Side-chain swaps in a nanobody against a bacterial DUF2288 domain-containing protein

Target sequence: MPDLRAELIANLDESEWEWLIPHVKRDAVILVTPKLNLLDVGIAIAGDKISEVQQWIDQQLLAKPSTVQLGEWNANPNKRFSTLIIQPYVLIQEIPTTSE

Starting nanobody: DVQLVESGGGLVQPGGSLRLSCAASGFTIRDYTMGWFRQAPGKEREFIGAIIRGSDVTYYADSEQGRFTISRDNSKNTLYLQMNSLRPEDTAVYYCAKQNVERRKGIILSGKLYWGQGTLVTVSS

In silico complex, binder last:
């Protein structure tokens, strides 16, 4: 089996909100709660672990950005996110602004 | 020319500590996501952890349970792996890896890893 984590690490990045807007428009952006490990979420999605992914959705740990969040981020388009590309999706996670 | 040269491996007793270095040349390590992997004899290569470009956010495999820490020193263009509480099961060749990507409008279109040569760590009494 190919090393799935190596493949995901190759697509792990940091992006500005401005760069993510086109992907929001195509409904491809998934916001991942800071409580979860972005790579673990990526592994589950890429590995088609439907039950685990659905549980996170039900718990609101994965969601589309809300209208309020979109408004806030559009007003600060330099806001940065950790990004993991798993076609056709773009998983994003907010980067802490403090030492944590 | 992109090069990754791991060093710092060697023989260490169980419970000991070791710091591995990955000296990078041909690129600036802060600009790329970097990772550490290892491969024990007869086993598949195993992910240890990664540090994202820019912000230095780190992600670790659950298996090492906080024993390992990734850091980088941008002034020395060097990536580190601090390993504590070493066990015989940690015996492996350790590799650093550099993200090699094409981007369009800031977002990765394609990515793959560029691998170093590896450094051997042996944990034995």

The site centred on a target helix carrying Ala6, Ile9 and Ala10 and the following strand, Leu12 to Glu14, with target Trp19, Leu38 and Leu39 nearby. The starting nanobody met it with all three CDR loops and part of its framework. All structures here, and all judgments of whether binding rose, fell or held, were computed rather than measured.

Every swap was in the binder, and each trial was built on and compared with the incumbent, the best design up to that point.

1. V101A and L113F changed CDR3, where Val101 grazed target Ala10 and Leu113 rested on target Ala6, Ile9 and Ala10. Predicted affinity diminished versus the incumbent. Phe113 kept target Ile9 and Ala10 but lost Ala6, and Ala101 made no lasting contact. A rigid ring may fit this helix less well than leucine, though either swap could have been responsible.

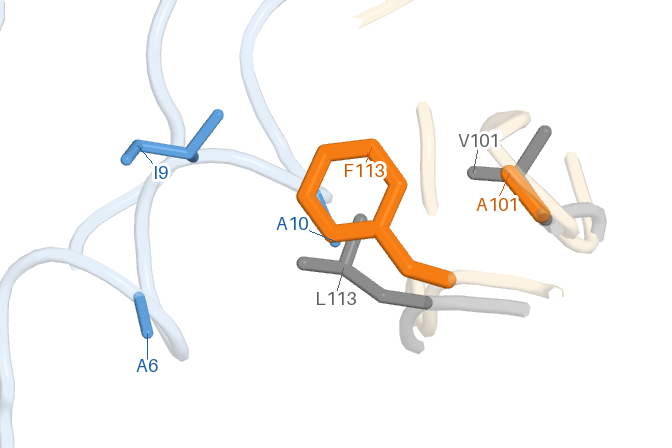
L113F and V101A near target Ala6, Ile9 and Ala10, with old side chains gray, new ones orange and target residues blue. Only one of the repeated predictions is pictured each time, with dashes for its possible hydrogen bonds; only those that persist from model to model count as bonds in the text.

2. R30Y replaced a CDR1 arginine with no stable target contact, while Q99Y replaced a CDR3 glutamine that hydrogen-bonded to the backbone of target Ala10 and Leu12. In this variant, the modelled interaction was greatly weakened. No reliable bound arrangement emerged. Tyrosine cannot reproduce the hydrogen bonding of glutamine's amide, making Q99Y the likelier suspect.

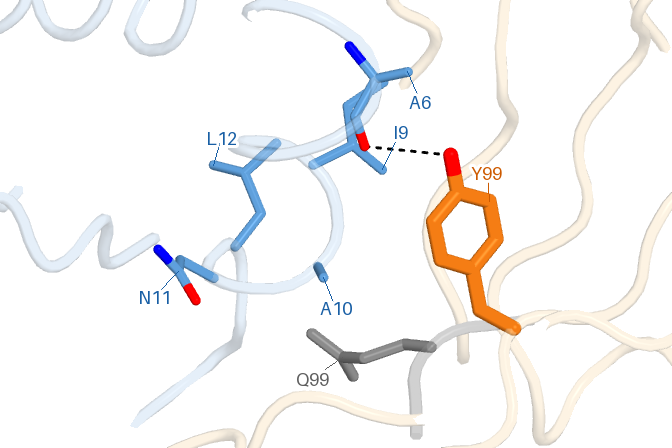
Q99Y beside target Ala10, Asn11 and Leu12.

3. I52R put a charge in CDR2, where Ile52 lay against target Leu12, Asp13 and Glu14. With it, the binder was predicted to hold the target less firmly. Arg52 formed a salt bridge to target Glu14 and a hydrogen bond to Ser82, but left Leu12. The new polar contacts apparently did not repay the lost hydrophobic packing.

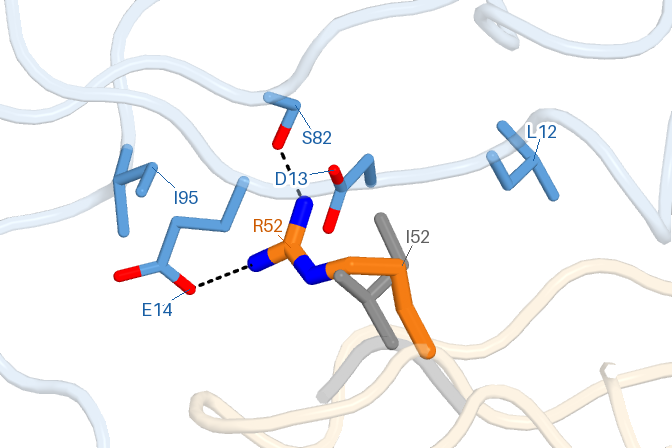
I52R among target Leu12, Asp13, Glu14 and Ser82.

4. R103G removed the CDR3 side chain that formed a salt bridge with target Asp13. The variant was expected to bind far worse, and it could not be placed on the target with confidence. This lone swap showed that Arg103 mattered, probably through its charge pairing, although glycine may also have loosened the loop.

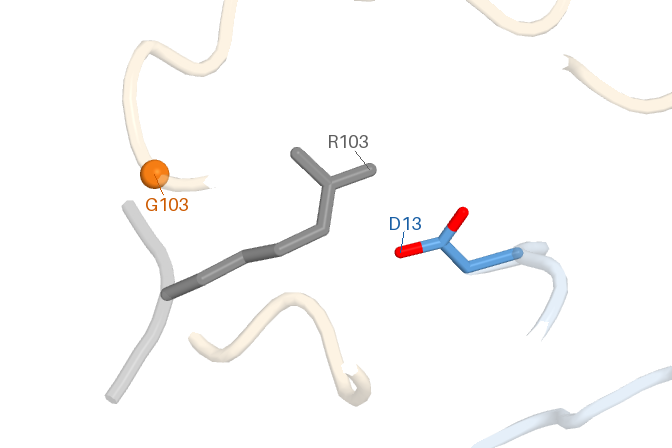
R103G opposite target Asp13.

5. I52V shortened the CDR2 residue lying on target Leu12, Asp13 and Glu14, and G106E replaced a CDR3 glycine that brushed target Asp13, Ser15 and Trp19. The computed interaction was essentially undisturbed, and the incumbent stayed. Val52 still covered target Leu12 and Asp13, while Glu106 leaned on target Trp19. Unlike arginine, valine seemed to preserve the useful hydrophobic contact.

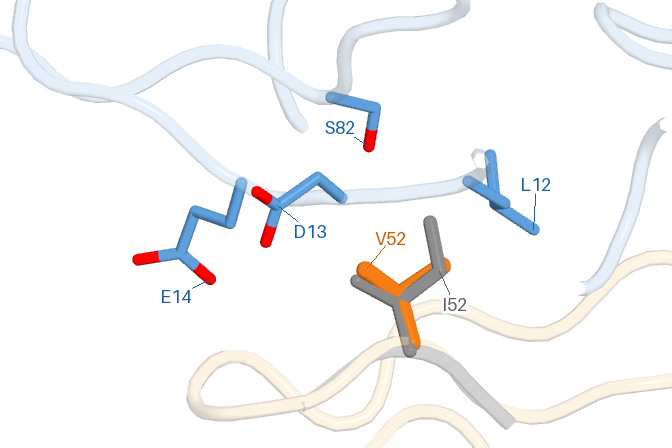
I52V against target Leu12, Asp13 and Glu14.

6. L109V trimmed a CDR3 leucine that had no persistent contact with the target. Predicted affinity improved over the incumbent, and the swap was carried forward. Val109 had no such contact either, so the interface did not explain the gain. A beta-branched residue may have favored a useful loop shape.

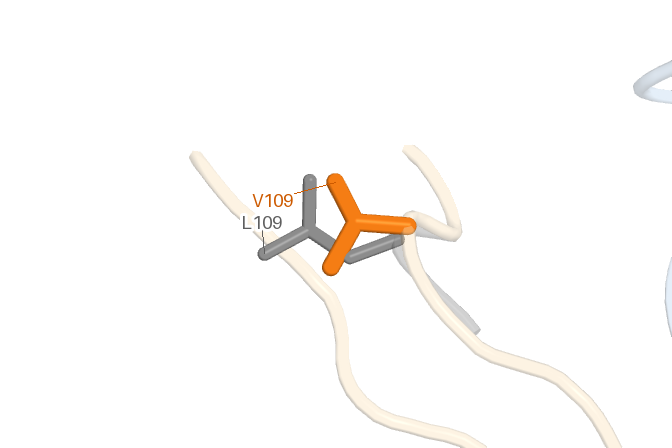
L109V, with no target residue close enough to draw.

7. Q99Y was paired with K112S in CDR3. Gln99 bonded to the backbone of target Ala10 and Leu12, whereas Lys112 only skimmed that alanine. The modelled interaction was severely weakened, leaving no trustworthy complex to inspect. A similar result with a different partner added to the suspicion against Tyr99.

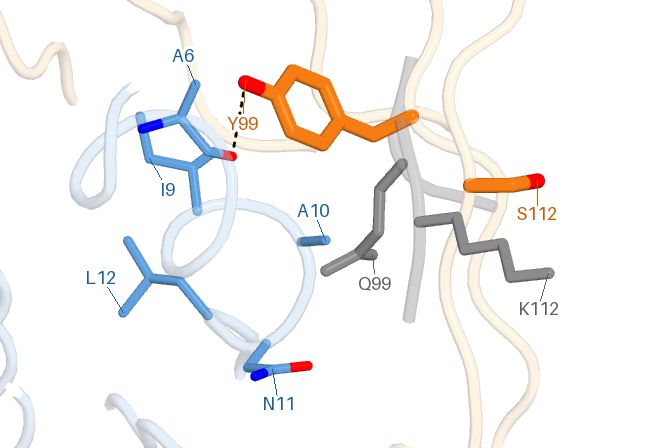
Q99Y and K112S near target Ile9, Ala10 and Leu12.

8. G106T and I108F enlarged two CDR3 residues. Gly106 lightly touched target Asp13, Ser15 and Trp19, and Ile108 sat against target Asn11 and Asp13. With both, the binder was predicted to hold on far less firmly. Neither new residue kept a steady contact, and binder Ile107 lost target Trp19 and Ile85. Added bulk at either position may have displaced this stretch of loop.

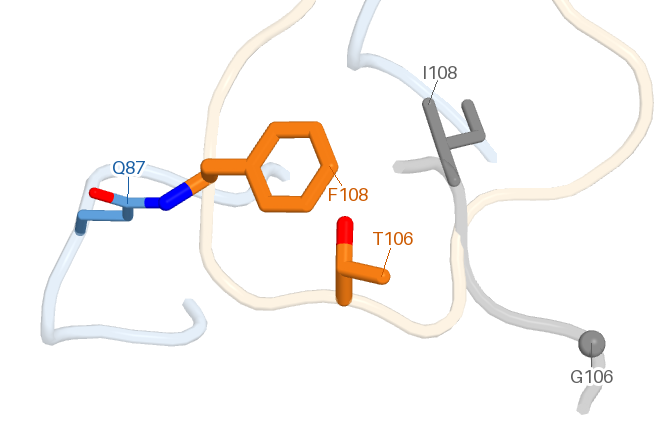
I108F and G106T with target Gln87, the old binder laid onto the new pose.

9. T33R and G111R introduced arginines into CDR1 and CDR3. Thr33 touched target Leu12 and hydrogen-bonded to its backbone, while Gly111 just reached target Ala10 and Asn11. The variant was expected to bind much worse, and its placement was uncertain. Either position may have lacked room for a long, charged side chain.

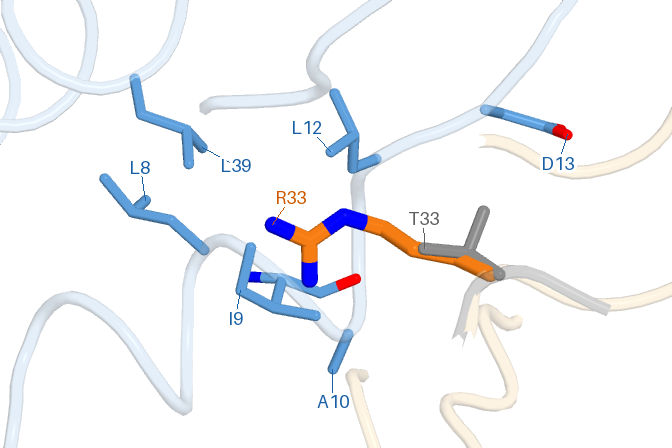
T33R near target Ile9, Leu12 and Asp13, the variant laid onto the earlier design's pose.

10. D56G and Y59L changed CDR2. Asp56 had no regular partner on the target, while Tyr59 lay on target Leu12, Leu38 and Leu39 and hydrogen-bonded to Gln93. The computed interaction was reinforced, and both swaps joined the incumbent. Leu59 retained only target Leu12, and Gly56 added no contact, so the contacts did not account for the result. Glycine might have eased the CDR2 turn, or leucine might have fitted with less strain.

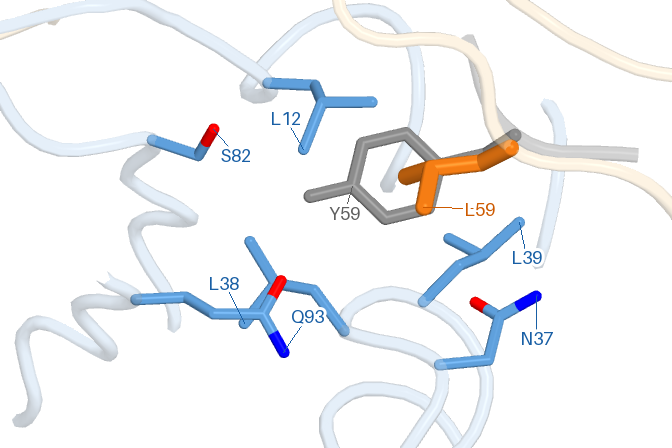
Y59L beside target Leu12, Leu38, Leu39 and Gln93.

11. G54E replaced a CDR2 glycine that grazed target Glu14, and N100V replaced a CDR3 asparagine with no lasting target contact. Predicted affinity rose above the incumbent's, and both were kept. Glu54 only brushed target Glu14 and Arg80, and Val100 did not engage the target. Binder Ile107 regained target Trp19, a contact lost in trial 10. Attraction to target Arg80 or a better-organized CDR3 was plausible, but the swaps were never separated.

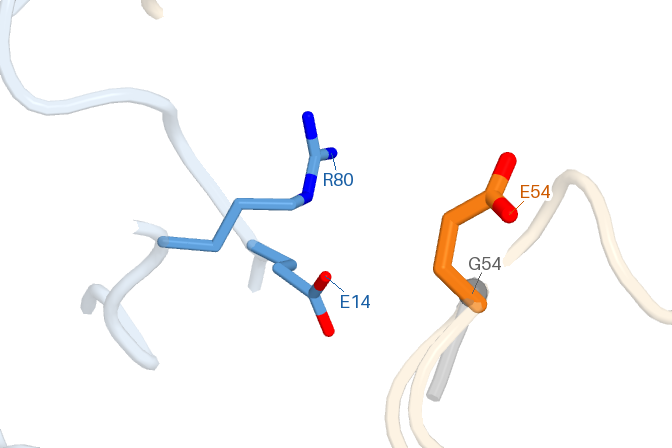
G54E near target Glu14 and Arg80.

12. L59Y restored the CDR2 tyrosine where Leu59 touched target Leu12, and I108V shortened the CDR3 residue on target Asn11 and Asp13. In this variant, the modelled interaction was weakened. Tyr59 recovered target Leu38 and Leu39 and hydrogen-bonded to Ser82 and Gln93, while Val108 kept the old partners. The richer contacts gave no explanation for the decline, which could have come from either swap.

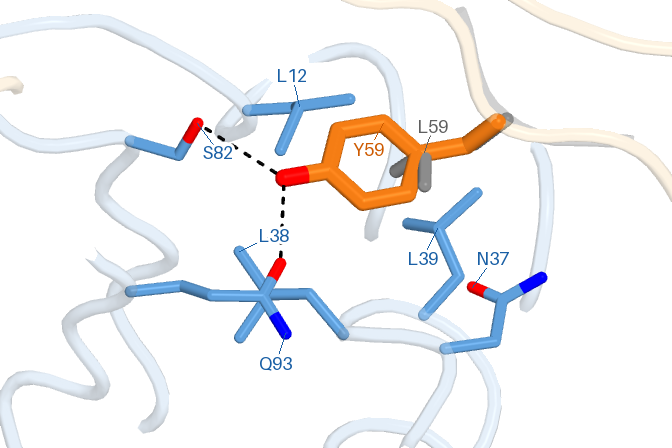
L59Y among target Leu12, Leu38, Leu39, Ser82 and Gln93.

13. G106H placed a ring where the CDR3 glycine skimmed target Asp13, Ser15 and Trp19. The binder's predicted hold became less firm. His106 settled against target Trp19 and Pro22, while binder Ile107 lost that tryptophan. Histidine may have crowded out its neighbor. Since glutamate had been tolerated in trial 5, the cost seemed to depend on the particular side chain.

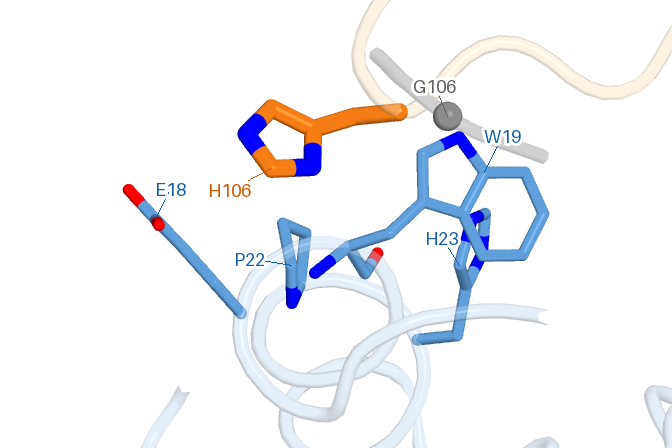
G106H near target Trp19, Pro22 and His23, the old binder laid onto the new pose.

14. T33S trimmed the CDR1 threonine on target Leu12, and R103G removed the CDR3 arginine paired with target Asp13. The variant was expected to bind far worse. Ser33 kept the backbone hydrogen bond but not the packing, Gly103 held nothing steadily, and binder Ile108 came away from target Asn11 and Asp13. Given trial 4, R103G was probably enough to explain this, leaving serine's effect unknown.

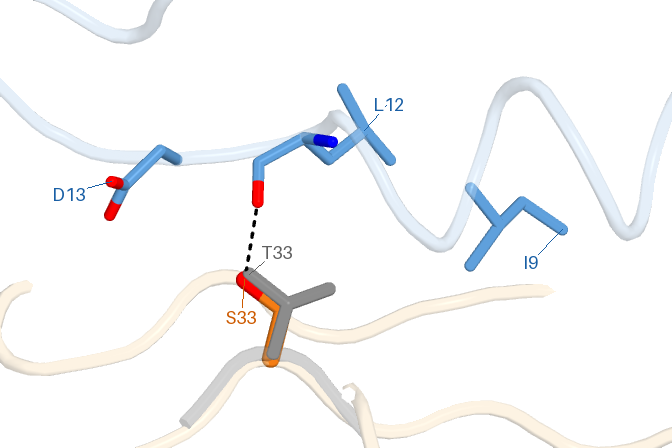
T33S beside target Ile9, Leu12 and Asp13.

15. V57K and L59Y both fell in CDR2, where Val57 lightly touched target Ser82, Ile95 and Pro96 and Leu59 rested on target Leu12. The computed interaction was undermined. Both new residues hydrogen-bonded to target Gln93, and Tyr59 again reached target Leu38, Leu39 and Ser82. Burying polar groups may have cost more than these bonds returned. Together with trials 10 and 12, this suggested a preference for leucine without isolating it.

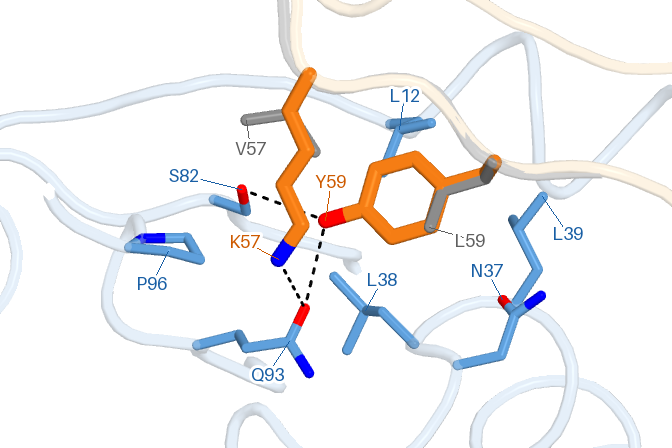
L59Y and V57K near target Leu12, Leu38, Ser82 and Gln93.

16. G111V added a branched side chain where CDR3 passed close to target Ala10 and Asn11. Predicted affinity fell far below the incumbent's, with no dependable bound structure. Gly111 probably provided either clearance or a backbone shape that larger residues resist, which would also fit the arginine result in trial 9.

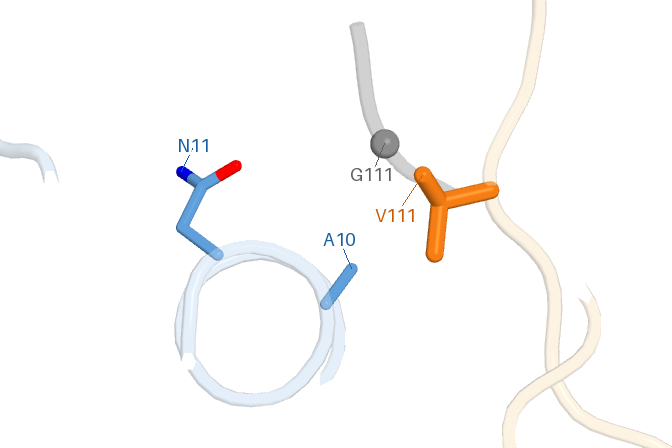
G111V next to target Ala10 and Asn11.

17. A50I enlarged a CDR2 alanine resting on target Ile9, and I108V shortened the CDR3 isoleucine on target Asn11 and Asp13. The modelled interaction was weaker in this variant. Ile50 met target Leu12 instead, and binder Thr33 lost both its packing and its hydrogen bond there. Val108 kept its partners. Crowding by Ile50 was a reasonable reading, although I108V had also accompanied the decline in trial 12.

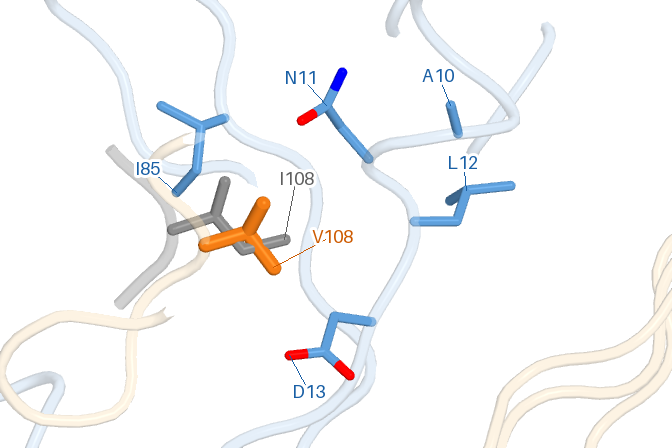
I108V against target Asn11 and Asp13.

18. I52G removed the CDR2 side chain covering target Leu12 and Asp13, while V101Y enlarged a CDR3 residue that grazed target Ala10. With these, the binder was predicted to grip much less firmly. Neither replacement made a stable contact. Lost cover over target Leu12 would fit the arginine and valine results at binder position 52, but Tyr101 may have contributed.

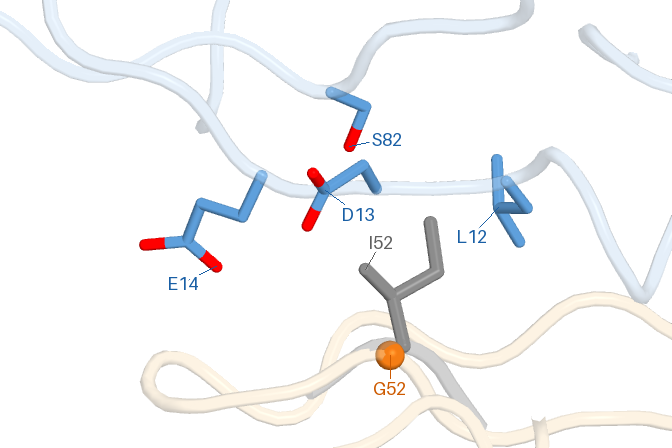
I52G beside target Leu12, Asp13 and Glu14.

19. Q99Y and K105M changed CDR3, replacing the glutamine bonded to the backbone of target Ala10 and Leu12 and a lysine that just reached target Trp19. The variant was expected to bind far worse, and no convincing complex emerged. Every pairing containing Q99Y had ended this way, strongly implicating it, although it was never tried alone.

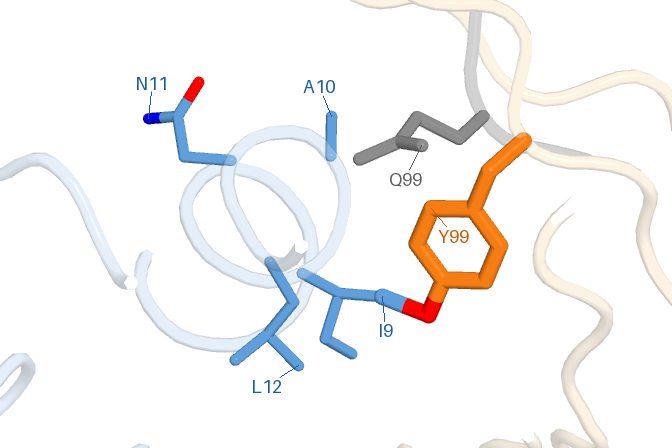
Q99Y near target Ile9, Ala10, Asn11 and Leu12.

The best design overall was the incumbent from trial 11, carrying G54E, D56G, Y59L, N100V and L109V. It was predicted to bind far better than the start, with a confidently modelled interface.

Final sequence: DVQLVESGGGLVQPGGSLRLSCAASGFTIRDYTMGWFRQAPGKEREFIGAIIRESGVTLYADSEQGRFTISRDNSKNTLYLQMNSLRPEDTAVYYCAKQVVERRKGIIVSGKLYWGQGTLVTVSS

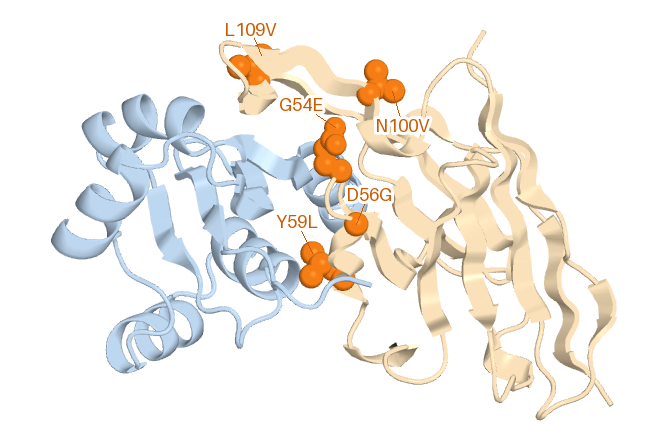
The final complex, with the target pale blue, the binder pale orange and side chains that differ from the start as orange spheres.

The predictions favored a binder that met the target's Ala10 to Glu14 stretch with well-placed polar groups. Binder Thr33 and Gln99 hydrogen-bonded to its backbone, and binder Arg53 and Arg103 paired with target Asp13, with Arg103 having the most direct support. Around these, the favored surface was hydrophobic. Isoleucine or valine at binder position 52, and probably leucine at 59, suited target Leu12. Binder Phe37, Phe47, Ala50, Leu113 and Trp115 covered the helix around target Ala6 and Ile9, though the framework residues were never varied. Binder Ile107 lay on target Trp19, His23 and Ile85, and binder Ile108 on target Asn11 and Asp13.

The predictions also favored binder residues with little or no direct contact: Val109, Gly111, Gly56 together with Leu59, and Glu54 together with Val100. They disfavored glycine at 103, arginine at 52, histidine at 106 and valine at 111. On the less certain evidence of paired swaps, they also argued against tyrosine at 99, glycine at 52 and added bulk at 33, 50, 108 or 113. Keeping a close fit along the target's helix and strand appeared to matter more than collecting extra contacts at the edges.